# Substitutions in a minibinder against peptide deformylase

The target is peptide deformylase from an unclassified member of Candidatus Omnitrophota.

Target sequence: MAILPVVKFPHKVLKTKTAEVVSITAEEKKLVRDMIDTMYAEKGVGLAANQVGVSKRIFVASADHVRGGELVFFNPRITKKQGRIKEFEGCLSVPEFYEPVRRFKRVWLRAMTLEGRVVEVKAEGLLARIFQHEVDHLNGFLFIDRLGFVKSRLTRKKLSKRLSRKKT

Starting minibinder sequence: MRYERLAKDGHEVFYYLTDKVNPESGLRTYFLRIIYPGYGYLDFFFPPSYSREEVVRFLRRFLRRFYEQ

Predicted starting complex, target first:
Amino acid sequence: MAILPVVKFPHKVLKTKTAEVVSITAEEKKLVRDMIDTMYAEKGVGLAANQVGVSKRIFVASADHVRGGELVFFNPRITKKQGRIKEFEGCLSVPEFYEPVRRFKRVWLRAMTLEGRVVEVKAEGLLARIFQHEVDHLNGFLFIDRLGFVKSRLTRKKLSKRLSRKKT
Amino acid sequence: MRYERLAKDGHEVFYYLTDKVNPESGLRTYFLRIIYPGYGYLDFFFPPSYSREEVVRFLRRFLRRFYEQ
Repeated sequence: MAILPVVKFPHKVLKTKTAEVVSITAEEKKLVRDMIDTMYAEKGVGLAANQVGVSKRIFVASADHVRGGELVFFNPRITKKQGRIKEFEGCLSVPEFYEPVRRFKRVWLRAMTLEGRVVEVKAEGLLARIFQHEVDHLNGFLFIDRLGFVKSRLTRKKLSKRLSRKKT
Repeated sequence: MRYERLAKDGHEVFYYLTDKVNPESGLRTYFLRIIYPGYGYLDFFFPPSYSREEVVRFLRRFLRRFYEQ
């Protein structure tokens, strides 16, 4: 059991498409356990592996933030999208920023489970938002990339300015 | 058709497990809906390679907090 460091903007691993997982070994299972512990310790409802510095196509989630029965998906891909909704999002890798983000209301996700078998999952509500947010991470995108051109540019400018001050 | 309810420590979910047989292929597939009040729902579409026992095991592991002490 370990709490992994969460990588923050503008670290390059957050902007890089993750590698697919070919097989689920003890290493991947340990990573998943550590990711789950990190997600709860950081008070997140989802966490992608590249957010903890590991460029593997894995995310974990817990919409109700209650331990036990966390979602664990390998090689997830959104195959279908429907509807439109705008709600606030935050991100462990972009601290102190919360913005309304336009997402699809329903998504279909295909992924491999911990058992190494493929399922298709339709999600709606907060779960659908979590799926889109985490798959974006695994594709090298942050929620601030979804705000529209002007807001995205202004937000990145604010983040860069803030990080420069903290580093000095 | 009725949903099963699981509740523990002030948290609750509802689930519904069913199956169907594709009339063209003859293959049986399972469907599982889990409703998280206030958070949305998940619909799992299991491929025919999943037996009923494997789907029930998946459900029990996925909702294990409701079965733990």

All structures and binding effects described here are computed predictions, not measurements.

## Salt bridges and the target loop around Val66

In the binder's helix, Glu54 forms a salt bridge with the target's Arg117. What is the expected effect of Glu54 to Gln relative to the starting design?

Binding is likely impaired, so the starting design remains the running best. The variant cannot be placed reliably on the target, which leaves its contacts unknown. Glutamine is about the size of glutamate but neutral, suggesting that the negative charge opposite Arg117 matters.

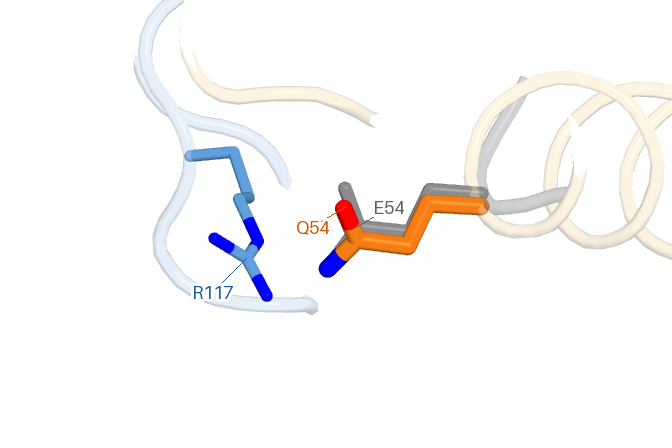
Binder Glu54 to Gln beside target Arg117, with the old side chain in gray, the new one in orange and the target in blue. Only one of the repeated predictions is pictured each time, with dashes for its possible hydrogen bonds; the text follows the consensus of the predictions, so the two can differ.

Further along the helix, the binder's Arg65 forms a salt bridge with target Asp64, rests against Val66 and hydrogen-bonds to the backbone of Gly68. How is binding affected by Arg65 to Asp?

Very negatively, according to the prediction. No dependable bound structure emerges. Aspartate is probably too short to reproduce arginine's contacts with this loop, and it brings a negative charge toward the already negative Asp64.

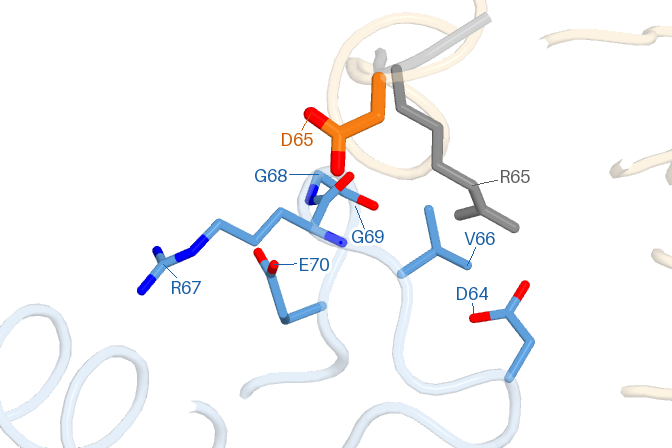
Binder Arg65 to Asp, overlaid on the earlier design's pose, with target loop residues including Asp64, Val66 and Gly68.

On the binder's second strand, His11 also leans on the target's Val66. Would His11 to Tyr tighten or loosen the grip on the target?

It is predicted to loosen it, and histidine stays. How the variant would sit is uncertain, but the larger tyrosine ring may fit less well beside the loop.

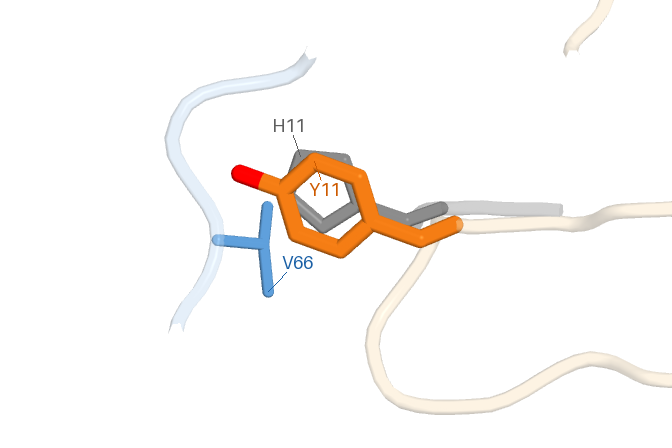
Binder His11 to Tyr next to target Val66.

## The binder's second strand and helix

Asp19, also on the binder's second strand, has no lasting contact with the target. What should we expect from Asp19 to Ser, compared with the running best?

Predicted binding improves, and Ser19 is carried forward. Serine makes no lasting contact either, so the interface does not explain the gain. Removing a negative charge might act indirectly, through the binder's own structure or electrostatics.

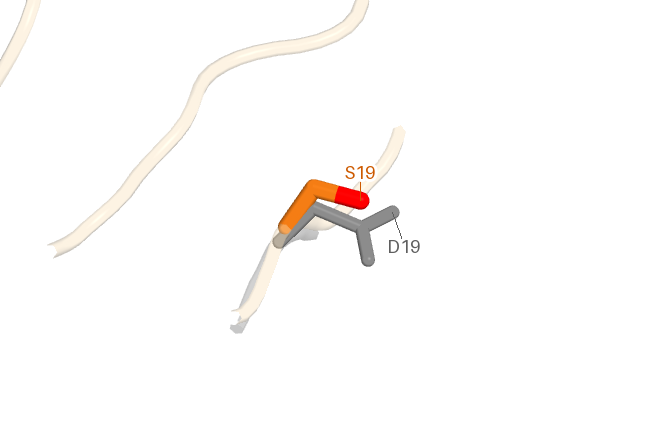
Binder Asp19 to Ser, with no target residue near enough to be drawn.

From the binder's helix, Phe62 presses against the target's Gly69 and Leu71. How does binding respond to Phe62 to Val?

Very positively in the prediction, and Val62 joins Ser19 in the running best. Valine only grazes target Gly68, Gly69 and Leu71, but other contacts shift. The binder's Tyr36 now lies against both Ala63 and Asp64 of the target, while its Tyr39 trades target Ala63 for His65. One reading is that the bulky ring keeps the binder from settling against this loop, and a smaller hydrophobic side chain lets its neighbors fit better.

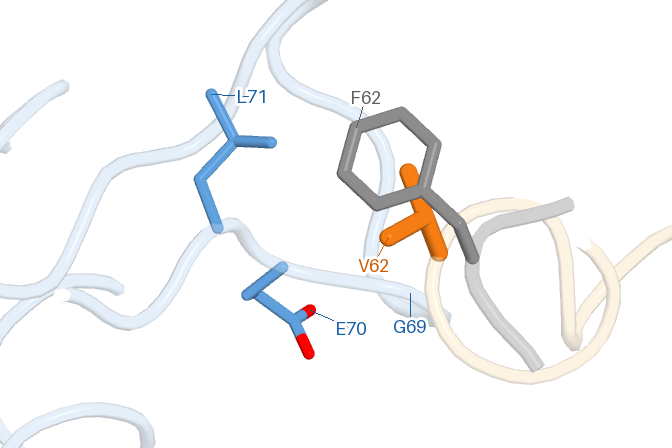
Binder Phe62 to Val with target Gly69, Glu70 and Leu71.

## Aromatic side chains on the binder's sheet

On the binder's third strand, Tyr36 touches the target's Ala63, Asp64 and Leu127. Would Tyr36 to Leu strengthen or weaken the hold?

It is expected to weaken it greatly, so tyrosine stays. The modelled complex is too uncertain to show new contacts. Leucine is hydrophobic, but it probably lacks the reach and broad face needed to span the target's loop and the helix carrying Leu127.

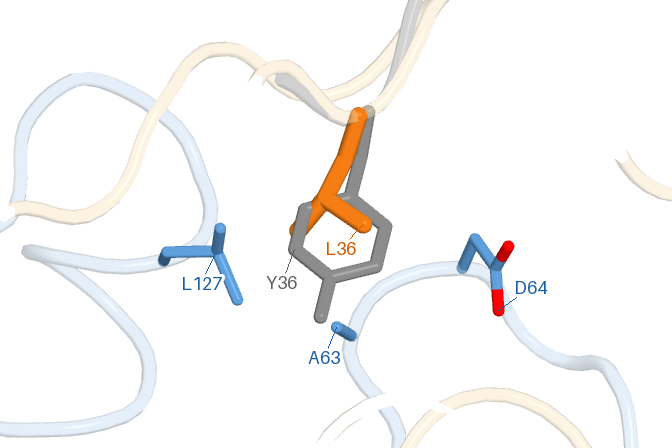
Binder Tyr36 to Leu, overlaid on the earlier design's pose, with target Ala63, Asp64 and Leu127.

The binder's fourth strand pairs with a target strand, and its Phe44 lies against the target's Val119 and Val121. What is the expected outcome of Phe44 to Arg relative to the running best?

Binding is likely to be severely impaired, and no trustworthy bound arrangement is found. The two valines offer a nonpolar surface well suited to a phenyl ring. Covering it with arginine would presumably strip water from a charged group with little in return.

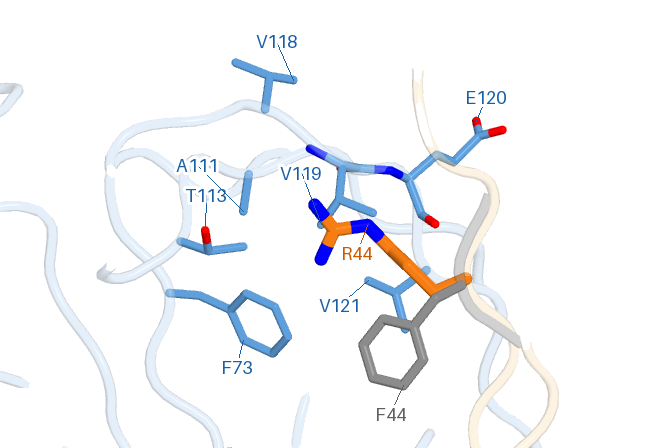
Binder Phe44 to Arg, overlaid on the earlier design's pose, with target residues including Phe73, Val119 and Val121.

Earlier on that binder strand, Tyr39 sits against the target's Asp64, His65 and Leu126. How is binding affected by Tyr39 to Phe?

It isn't, really, as far as the prediction goes, and the running best keeps tyrosine. Phenylalanine touches the same residues, which suggests that the tyrosine hydroxyl adds little here.

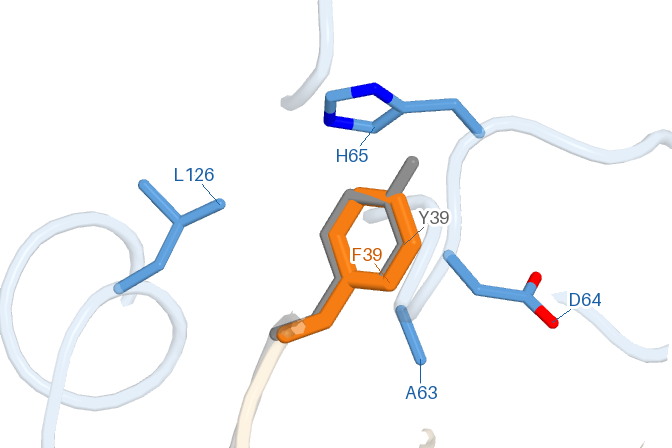
Binder Tyr39 to Phe with target Ala63, Asp64, His65 and Leu126.

Nearby, the binder's Tyr41 rests on the target's Glu124 and hydrogen-bonds to it. Would Tyr41 to Ile tighten or loosen the grip?

It is predicted to tighten it, and Ile41 is carried forward. Isoleucine meets Glu124 through a backbone-to-backbone hydrogen bond, a link also seen in the starting design. Elsewhere, binder Arg65 regains its hydrogen bond to the backbone of target Gly68, binder Tyr39 loses its packing against target Leu126, and binder Asp43 comes close to the like-charged Glu124.

These mixed changes give no clear explanation. Isoleucine branches at its beta carbon and favors strand geometry, so it may steady the pairing between binder and target.

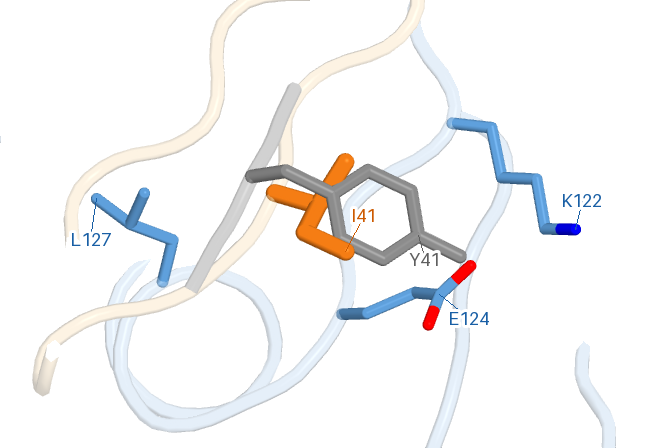
Binder Tyr41 to Ile with target Lys122, Glu124 and Leu127.

## The paired strands and their surroundings

Thr29, on the binder's third strand, makes no persistent contact with the target. How is Thr29 to Ser expected to compare with the running best?

Binding is likely comparable, and threonine stays. Serine does not engage the target either, and the missing methyl group appears to matter little.

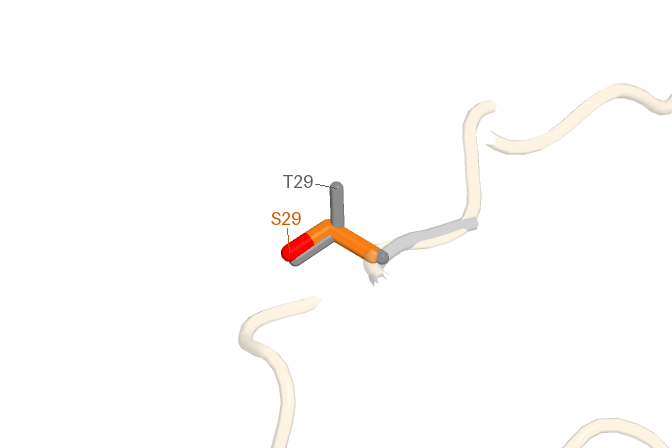
Binder Thr29 to Ser, with no target residue close enough to show.

In the running best, the binder's Tyr39 touches target Asp64 and His65, while its backbone hydrogen-bonds to those of target Leu126 and Leu127. What happens to binding with Tyr39 to Ile?

Little changes in the prediction, and the substitution is not kept. Isoleucine contacts target Ala63, Asp64 and Leu126 and retains the backbone bond to Leu126. Binder Val62 settles against target Leu71, while binder Arg65 loses its bond to target Gly68. Since phenylalanine and isoleucine both serve, a sizable hydrophobic side chain seems sufficient here, with or without a ring.

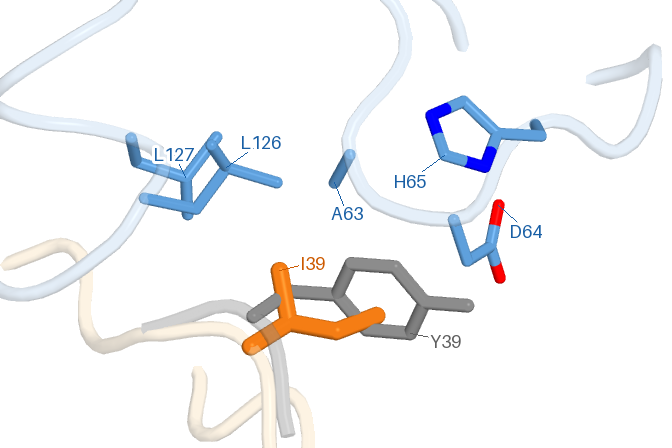
Binder Tyr39 to Ile with target Ala63, Asp64, His65, Leu126 and Leu127.

The binder's Phe44 still covers the target's Val119 and Val121. Would Phe44 to Lys make the hold firmer or weaker?

Far weaker, by the prediction, with no reliable placement on the target. Lysine is slimmer than arginine yet also fares badly, supporting the inference that this nonpolar patch does not tolerate a positive charge in place of the ring.

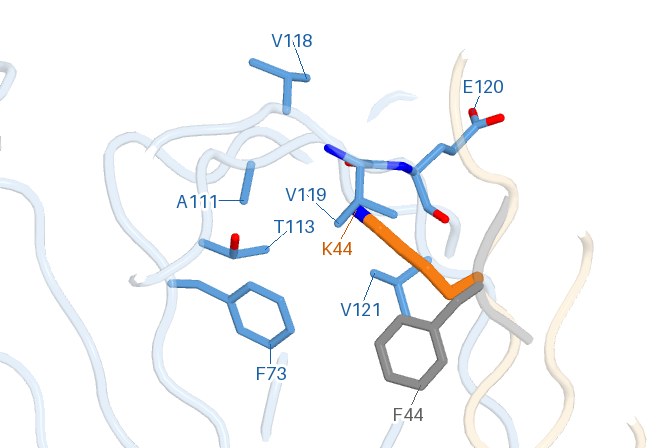
Binder Phe44 to Lys, overlaid on the earlier design's pose, with target residues including Phe73, Val119 and Val121.

Back on the binder's second strand, Tyr16 has no consistent contact with the target. What is the expected outcome of Tyr16 to Ala?

Binding is likely improved, and Ala16 enters the running best. Alanine has no consistent target contact either, but binder Pro47 now meets target Val118, and binder Arg65 loses its hydrogen bond to the backbone of target Gly68. Removing a large side chain may let the binder sit a little differently, though the contacts do not establish the cause.

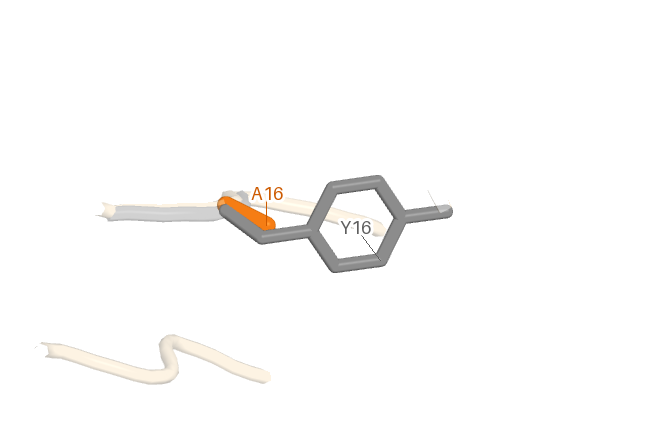
Binder Tyr16 to Ala, with no target residue near enough to appear.

## Around the target loop and the binder's third strand

Arg64, in the binder's helix, only brushes the target's Gly68, Gly69 and Glu70 in the running best. How is binding affected by Arg64 to Tyr?

Hardly at all in the prediction, so arginine stays. Tyrosine likewise just skims Gly68 and Gly69. The salt bridge that Arg64 makes with Glu70 in the starting design is already absent, so there is probably little to lose.

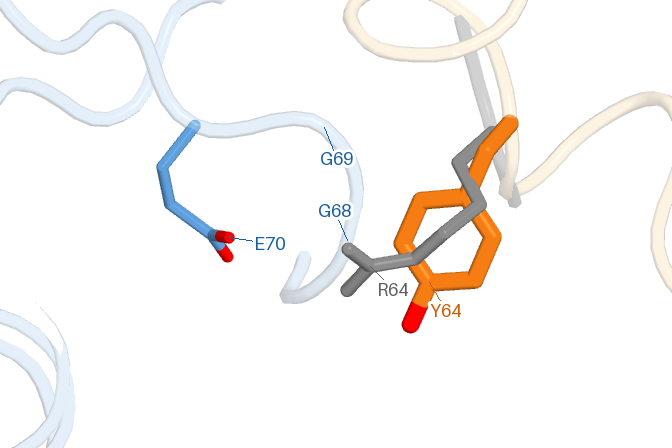
Binder Arg64 to Tyr with target Gly68, Gly69 and Glu70.

The binder's Tyr36 continues to span the target's Ala63, Asp64 and Leu127. Would Tyr36 to Ala tighten or loosen the grip?

It is predicted to loosen it sharply, and the variant's position on the target is unresolved. A methyl group would leave most of the ring's space empty. Together with the leucine result, this suggests a need for tyrosine's size or shape, although neither variant separates the ring's role from the hydroxyl's.

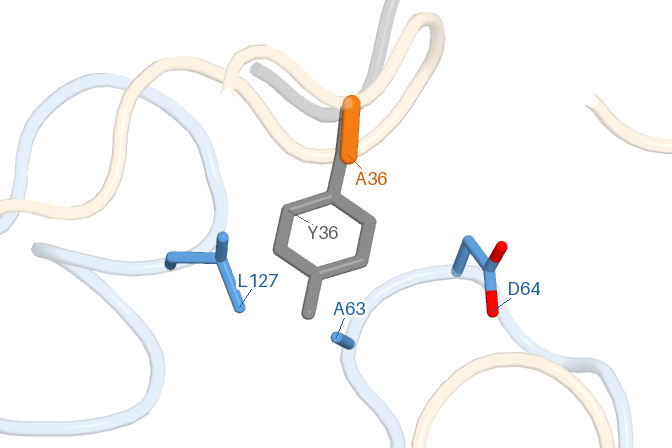
Binder Tyr36 to Ala, overlaid on the earlier design's pose, with target Ala63, Asp64 and Leu127.

Leu27, on the same binder strand, has no sustained contact with the target. What should we expect from Leu27 to Glu relative to the running best?

Predicted binding is comparable, and leucine stays. Glutamate also forms no sustained contact, so its charge can probably remain in water at little cost.

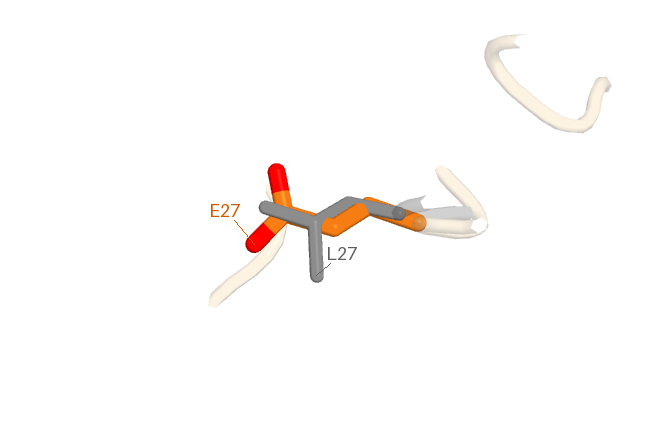
Binder Leu27 to Glu, with no target residue close enough to be drawn.

## The interface as a whole

The best design overall combines Tyr16 to Ala, Asp19 to Ser, Tyr41 to Ile and Phe62 to Val. Its predicted binding is far better than the starting design's, and its interface is modelled with confidence.

Final sequence: MRYERLAKDGHEVFYALTSKVNPESGLRTYFLRIIYPGYGILDFFFPPSYSREEVVRFLRRVLRRFYEQ

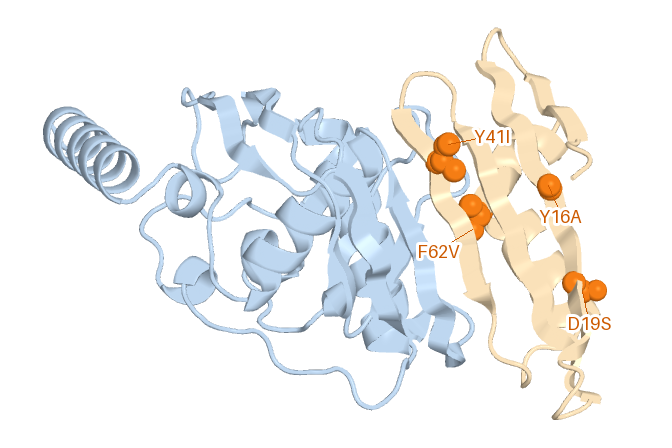
The whole final complex, with the target in pale blue, the binder in pale orange and the side chains that differ from the start as orange spheres.

The predictions favor a binder strand that pairs its backbone, at positions 41, 43 and 45, with the target's Glu124, Lys122 and Glu120. Alongside this pairing they favor hydrophobic cover, with Phe44 over target Val119 and Val121, and Tyr36 reaching from target Ala63 and Asp64 to Leu127. Binder Leu42 sits among nonpolar target residues including Leu71, Leu127 and Phe131, though no variant tests it.

Around that center, they favor complementary charges, with binder Glu54 facing target Arg117 and binder Arg65 facing target Asp64. Within the binder, valine is preferred to phenylalanine at position 62, isoleucine to tyrosine at 41, and histidine to tyrosine at 11. The small Ala16 and Ser19 appear to help indirectly, while positions 27, 29, 39 and 64 tolerate the substitutions tried.

For predicted binding, the changes to avoid in the binder are a positive charge at position 44, a smaller aliphatic side chain at 36, an acidic residue at 65 and loss of the negative charge at 54.